# Designing a minibinder for Elongator complex protein 2

The target is Elongator complex protein 2 from Cladocopium goreaui.

Target sequence: MQLFARGAGIHGIPLPEAGECINDVVFDSYGTRLAVCTNSCILIYGAQEDWPQLARIDGAHYDAIWRLSWSHSQRGDLLVSCSEDRQVIVWTEQGFAWKKCFQKTLGAPVLDVRFASPALGIKFAAITAESQVSVFECTTHTTLQCWESQDVMIQGKGKPGAVDWQQP

Starting binder: GIRLTARLVVTPDGRQAVEIYATDDDDDDDDDEELIDVLYFEKDENGNYYLAKVRRVVRRRRR

All structures and changes in binding here are computed predictions, not measurements.

## The binder's first strand and target I22 to F27

Trial 1. The starting binder is the first reference. Its A6 rests against target V25 and F27, while its Q16 touches target C21 and I22 and hydrogen-bonds to the latter's backbone. What does A6Y/Q16E do?

Prediction: The pair is predicted to diminish binding greatly, and the binder cannot be placed reliably. Tyrosine may crowd alanine's site, or glutamate may lack a needed hydrogen-bond donor.

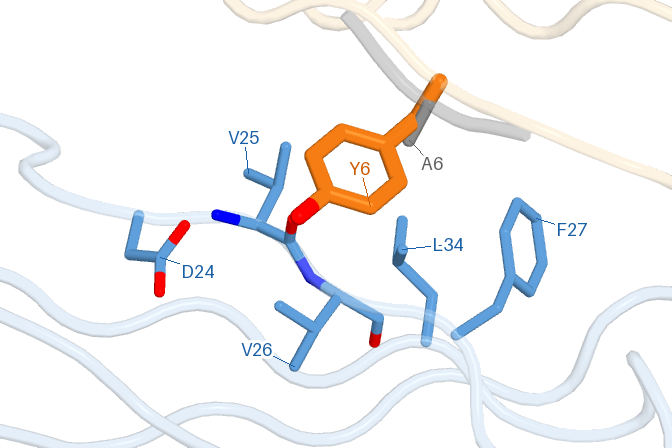
A6Y overlaid on the reference pose near target V25 and F27, with the old side chain gray, the new one orange and target residues blue. Only one of the repeated predictions is pictured each time, with dashes for its possible hydrogen bonds; the text counts only contacts that most of the models share.

Trial 2. Binder R7 grazes target V25, L8 and Q16 contact target I22, and G14 has no steady partner. How does R7P/L8Y/G14L/Q16D fare?

Prediction: It is far less likely to bind, by the model, and no dependable complex emerges. Proline could disrupt the first strand, though any of the four mutations may contribute.

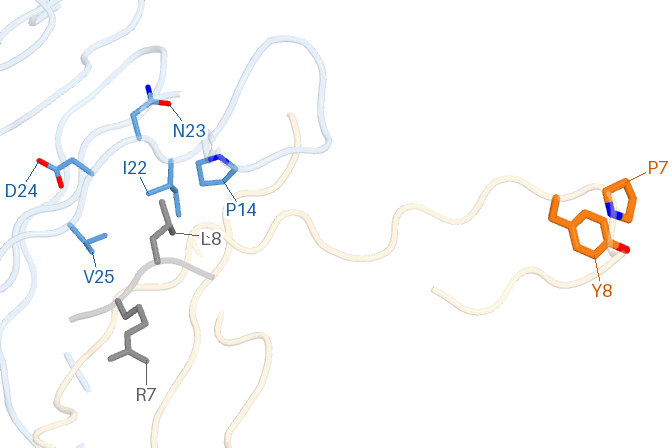
L8Y and R7P overlaid on the reference pose beside target I22 to V25.

Trial 3. Binder T5 and R7 brush target F27 and V25 respectively, L8 meets target I22, and D27 lies in a loop without lasting contact. What follows from T5S/R7E/L8I/D27E?

Prediction: The set is predicted to boost binding and becomes the reference. Binder I8 spans target I22, N23, D24 and V25, and binder L51 gains a backbone hydrogen bond to target Y45. Isoleucine's branched shape suits strands and plausibly helps, but its effect is not isolated.

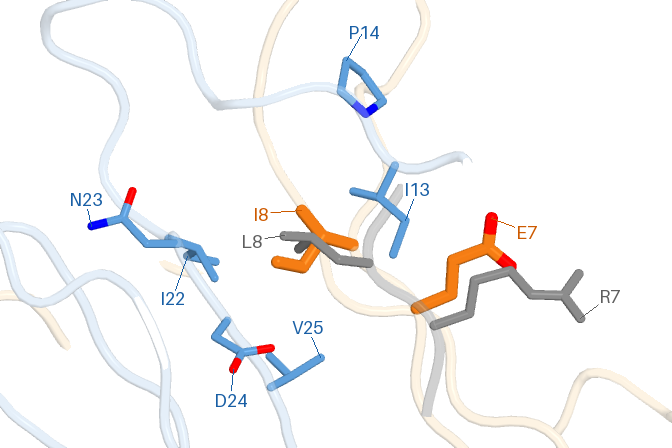
L8I and R7E with target I13, P14 and I22 to V25.

Trial 4. Binder S5 skims target F27, I8 covers target I22 to V25, and D37 and R56 hydrogen-bond to target W51 and the target E49 backbone respectively. What about S5T/I8L/D37Y/R56E?

Prediction: This variant is predicted to bind much worse. Leucine reaches only target I22 and N23, tyrosine replaces a hydrogen bond with packing, and binder E56 loses contact, perhaps repelled by target E49. Binder Y49 also loses its backbone bond to target R56.

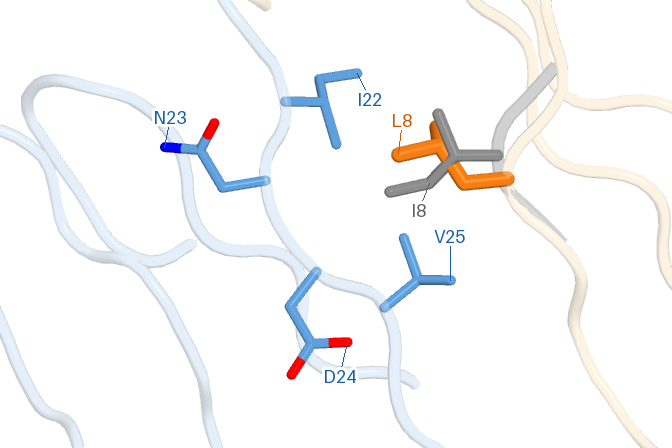
I8L beside target I22, N23, D24 and V25.

## The sheet facing target F27, W51 and I22

Trial 5. Binder L4 lies against target F27, and binder L39 against target W51. What is the effect of L4I/L39F?

Prediction: It is predicted to be very harmful, leaving the binding mode uncertain. Both sites stay hydrophobic, which suggests that shape matters at one or both.

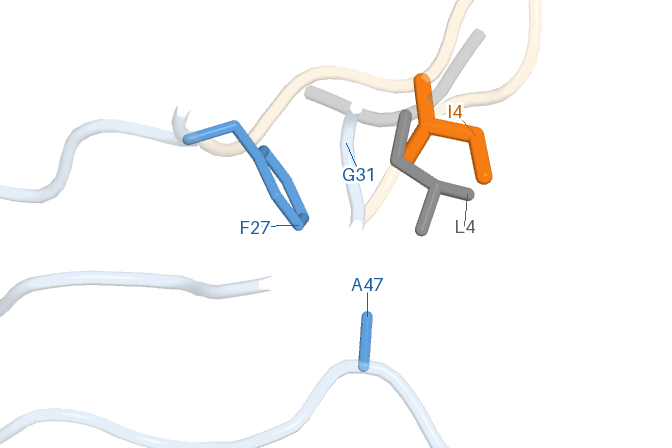
L4I near target F27, G31 and A47.

Trial 6. On the second strand, binder Q16 touches target I22 and hydrogen-bonds to its backbone. What does Q16F do alone?

Prediction: The mutation is predicted to be deleterious. Phenylalanine contacts target C21 and I22, but its ring cannot supply the hydrogen bond, a likely reason to prefer glutamine. Hydrogen bonds from binder Y49 and R56 disappear too.

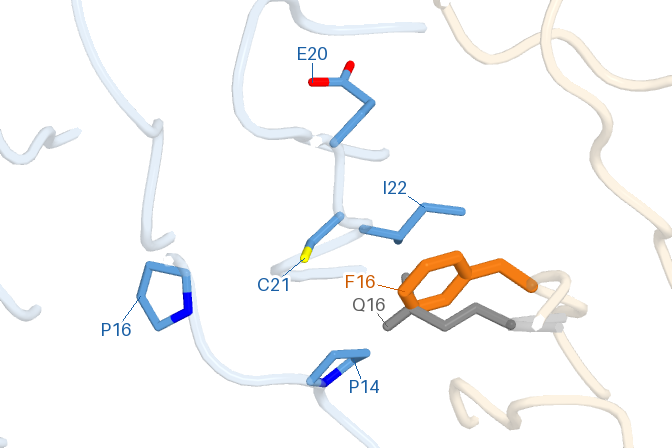
Q16F among target P14, P16, E20, C21 and I22.

Trial 7. Binder L39 meets target W51 from the third strand. How does L39P fare?

Prediction: Binding is predicted to diminish sharply, with no trustworthy placement. Proline lacks a backbone NH for strand pairing, so it probably distorts the sheet while also removing leucine's packing.

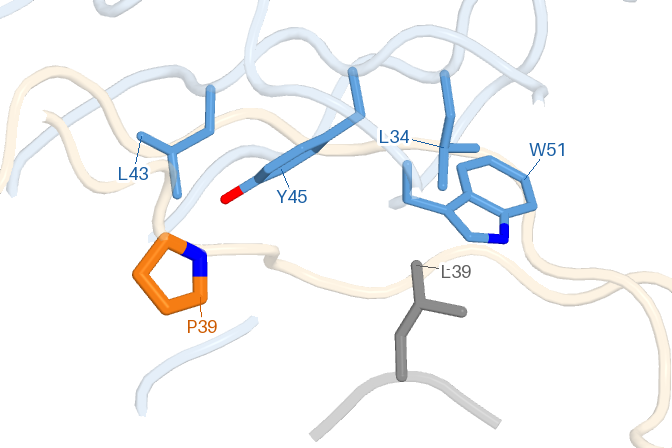
L39P overlaid on the reference pose near target Y45 and W51.

Trial 8. Binder L4, Q16 and L39 contact target F27, I22 and W51 respectively. Binder Y49 touches target C21 and T38, and its backbone bonds to target R56. What comes of L4I/Q16D/L39F/Y49E?

Prediction: The combination is predicted to be strongly deleterious, and its contacts cannot be assigned. It includes the pair from trial 5, so the new acidic residues need not be responsible.

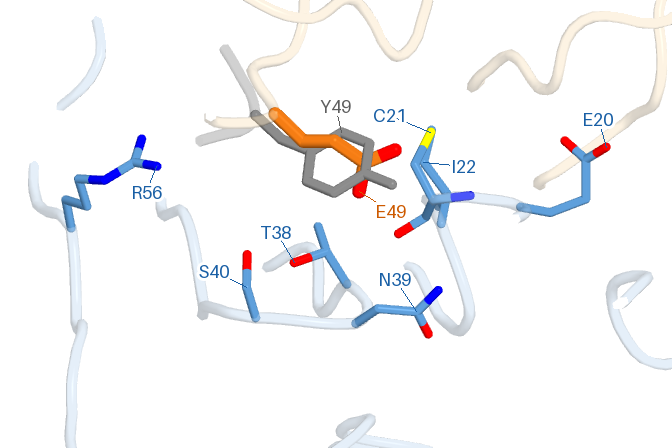
Y49E overlaid on the reference pose near target C21, T38 and R56.

Trial 9. Binder E7 and Y50 lightly touch target V25 and Y45 respectively. Binder I20 contacts target F27 and W51, while L51 sits against target Y45 and bonds to it through the backbone. What does E7D/I20F/Y50F/L51Y do?

Prediction: By the model, this variant is much less likely to bind, and it has no convincing docked arrangement. Rings at binder positions 20 and 51 may be too bulky against an already aromatic surface.

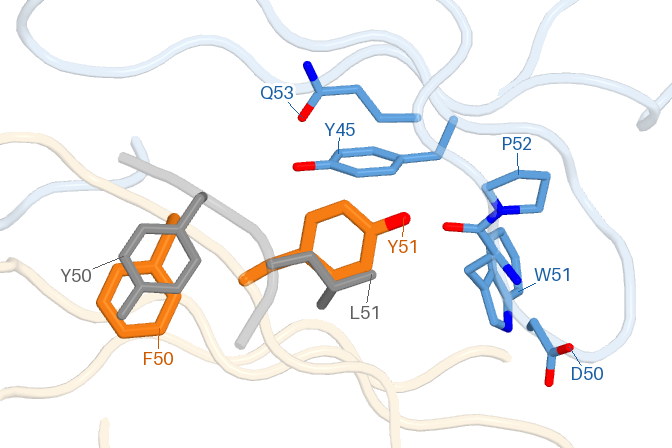
L51Y and Y50F overlaid on the reference pose near target Y45 and W51.

## The binder's third and fourth strands

Trial 10. Binder F41 nestles against target I22, V36 and Y45, whereas G47 makes no regular contact. What is expected of F41M/G47A?

Prediction: It is predicted to bind worse. Methionine touches target E20 and I22 but leaves target V36 and Y45, and other contacts are both gained and lost. The ring may fill this site better, although G47A could also matter.

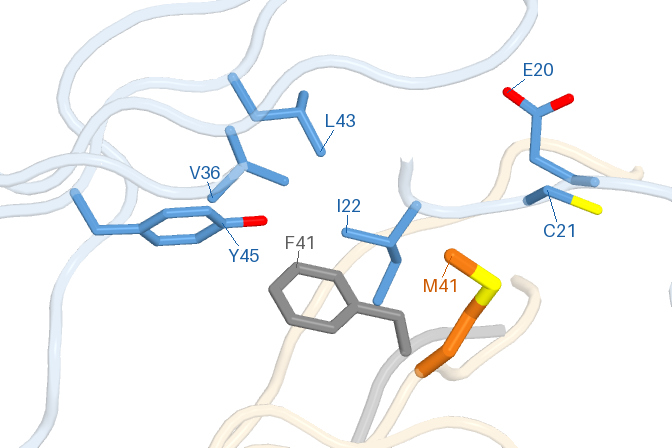
F41M with target E20, I22, V36 and Y45.

Trial 11. Binder Y49 leans on target C21 and T38, its backbone bonded to target R56. What happens with Y49I?

Prediction: The mutation is predicted to be beneficial and joins the reference. Isoleucine keeps the backbone bond and contacts target E20, I22 and T38. A compact aliphatic side chain seems to fit better than the ring.

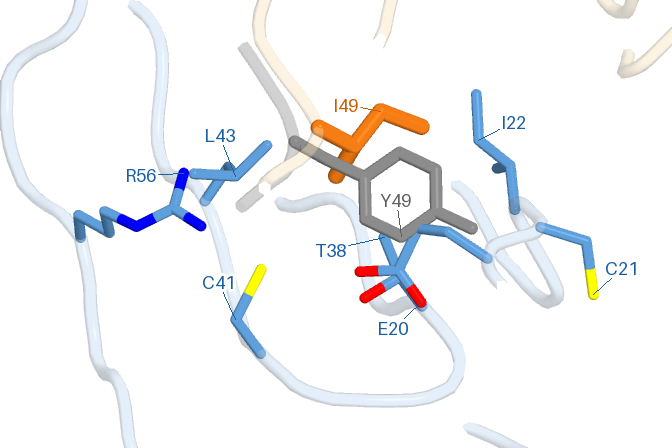
Y49I near target E20, I22, T38 and R56.

Trial 12. Binder V10 has no consistent partner, and binder I49 touches target E20, I22 and T38. How does V10M/I49V compare?

Prediction: The pair is predicted to be helpful and is carried into the reference. Binder M10 reaches target P16, while V49 contacts target E20, C41 and L43 and retains its backbone bond. Binder Y50 gains a hydrogen bond to the target G12 backbone. Methionine's length, valine's compactness or both could account for the benefit.

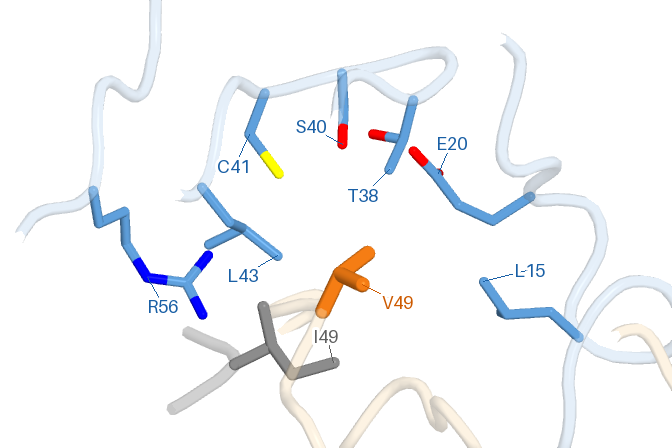
I49V near target E20, C41, L43 and R56.

## The flanks of the interface

Trial 13. Binder L4 contacts target F27, and binder G14 now grazes target L15 and P16. What does L4R/G14A do?

Prediction: It is predicted to diminish binding greatly. Arginine still meets target F27, but the binder shifts, and its M10, R15 and Q16 lose contacts with the target loop from P14 to P16. Charge may suit the hydrophobic site poorly, or alanine may strain a backbone shape that glycine allows.

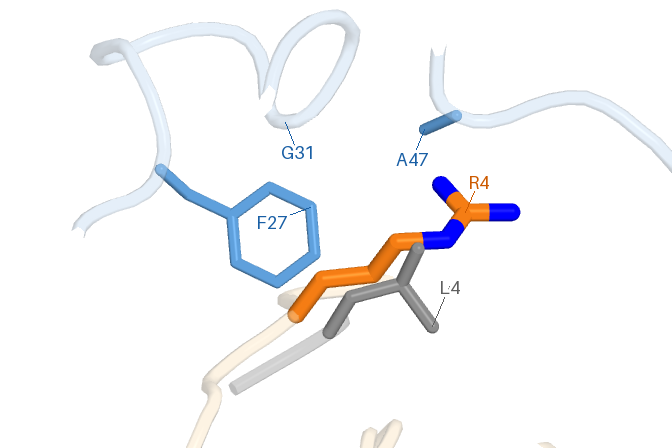
L4R beside target F27, G31 and A47.

Trial 14. Binder Y40, on the third strand, has no stable contact with the target. What follows from Y40I?

Prediction: The variant is predicted to bind far worse. Isoleucine makes no steady contact either, yet binder R15 and Q16 let go of target P14 and L15. Direct contacts do not explain this; tyrosine may support the binder's shape near that loop.

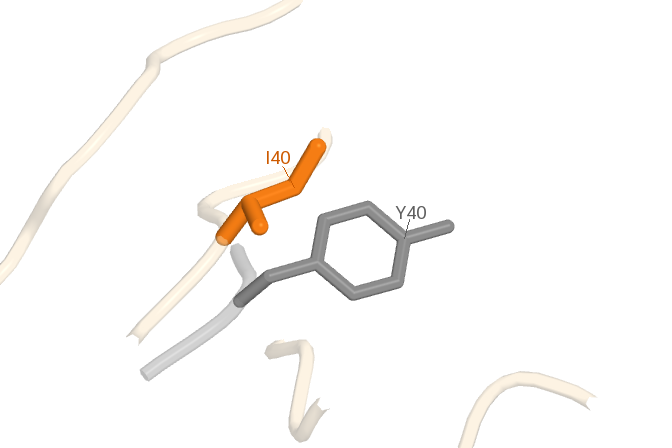
Y40I, with no target residue close enough to be drawn.

Trial 15. Binder R56 engages target E49 through packing, a salt bridge and a hydrogen bond to its backbone. What is the effect of R56P?

Prediction: It is predicted to be harmful. Proline keeps none of these interactions, and the binder moves, gaining contacts through F41 but losing several with target P14 to P16. Loss of the charged anchor or distortion of the strand is a likely cause.

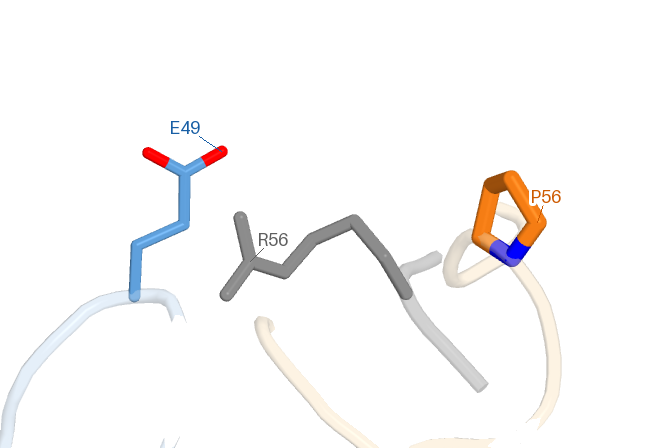
R56P with target E49.

Trial 16. Binder S5 brushes target F27, I8 spans target I22 to V25, and R56 holds target E49. Binder E42 lies along target G12 to P14, bonding to the glycine's backbone. How does S5Y/I8E/E42I/R56H fare?

Prediction: The set is predicted to be highly deleterious, and no reliable complex is found. Charge at a hydrophobic position and the loss of polar partners could each contribute.

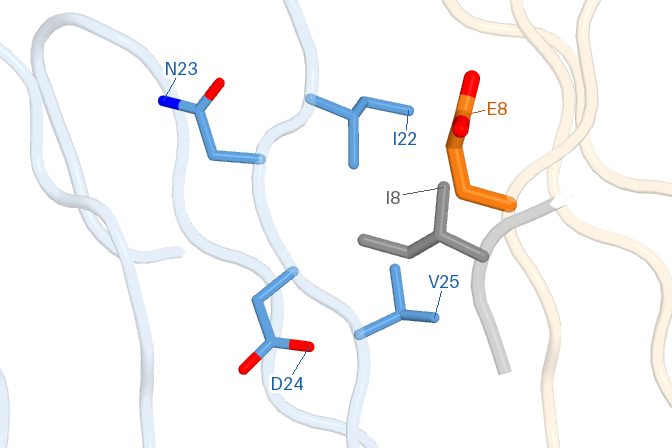
I8E beside target I22, N23, D24 and V25.

## The whole interface

The best design comes from trial 12 and carries T5S/R7E/L8I/V10M/D27E/Y49V. It is predicted to bind far better than the start.

Final binder: GIRLSAEIVMTPDGRQAVEIYATDDDEDDDDDEELIDVLYFEKDENGNVYLAKVRRVVRRRRR

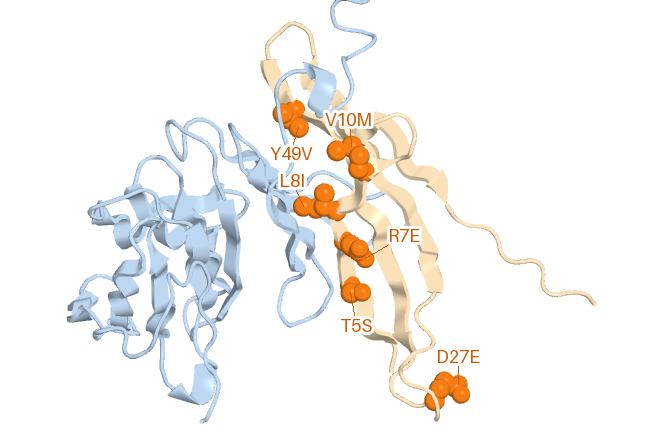
The final complex, with the target pale blue, the binder pale orange and side chains that differ from the start as orange spheres.

The predictions favor a sheet that presents small or aliphatic side chains to the target's aromatic residues: binder L4, A6 and I20 at target F27; binder I20, L39 and V54 at target W51; and binder L51 at target Y45. The preferred design also has isoleucine at position 8, methionine at 10, a phenyl ring at 41 and a compact branched residue at 49.

Its polar contacts join binder Q16 to the target I22 backbone, D37 to target W51, E42 to the target G12 backbone, K43 to target E20 and R56 to target E49. Backbone pairing ties binder Q16 and F41 to target L15, and binder K43 to target I13.

The predictions argue against proline in the strands, phenylalanine at binder position 16 and isoleucine in place of binder Y40, despite its lack of direct contact. Less certainly, since those mutations came in groups, they disfavor extra rings in the central packing and charge at binder positions 4 and 8.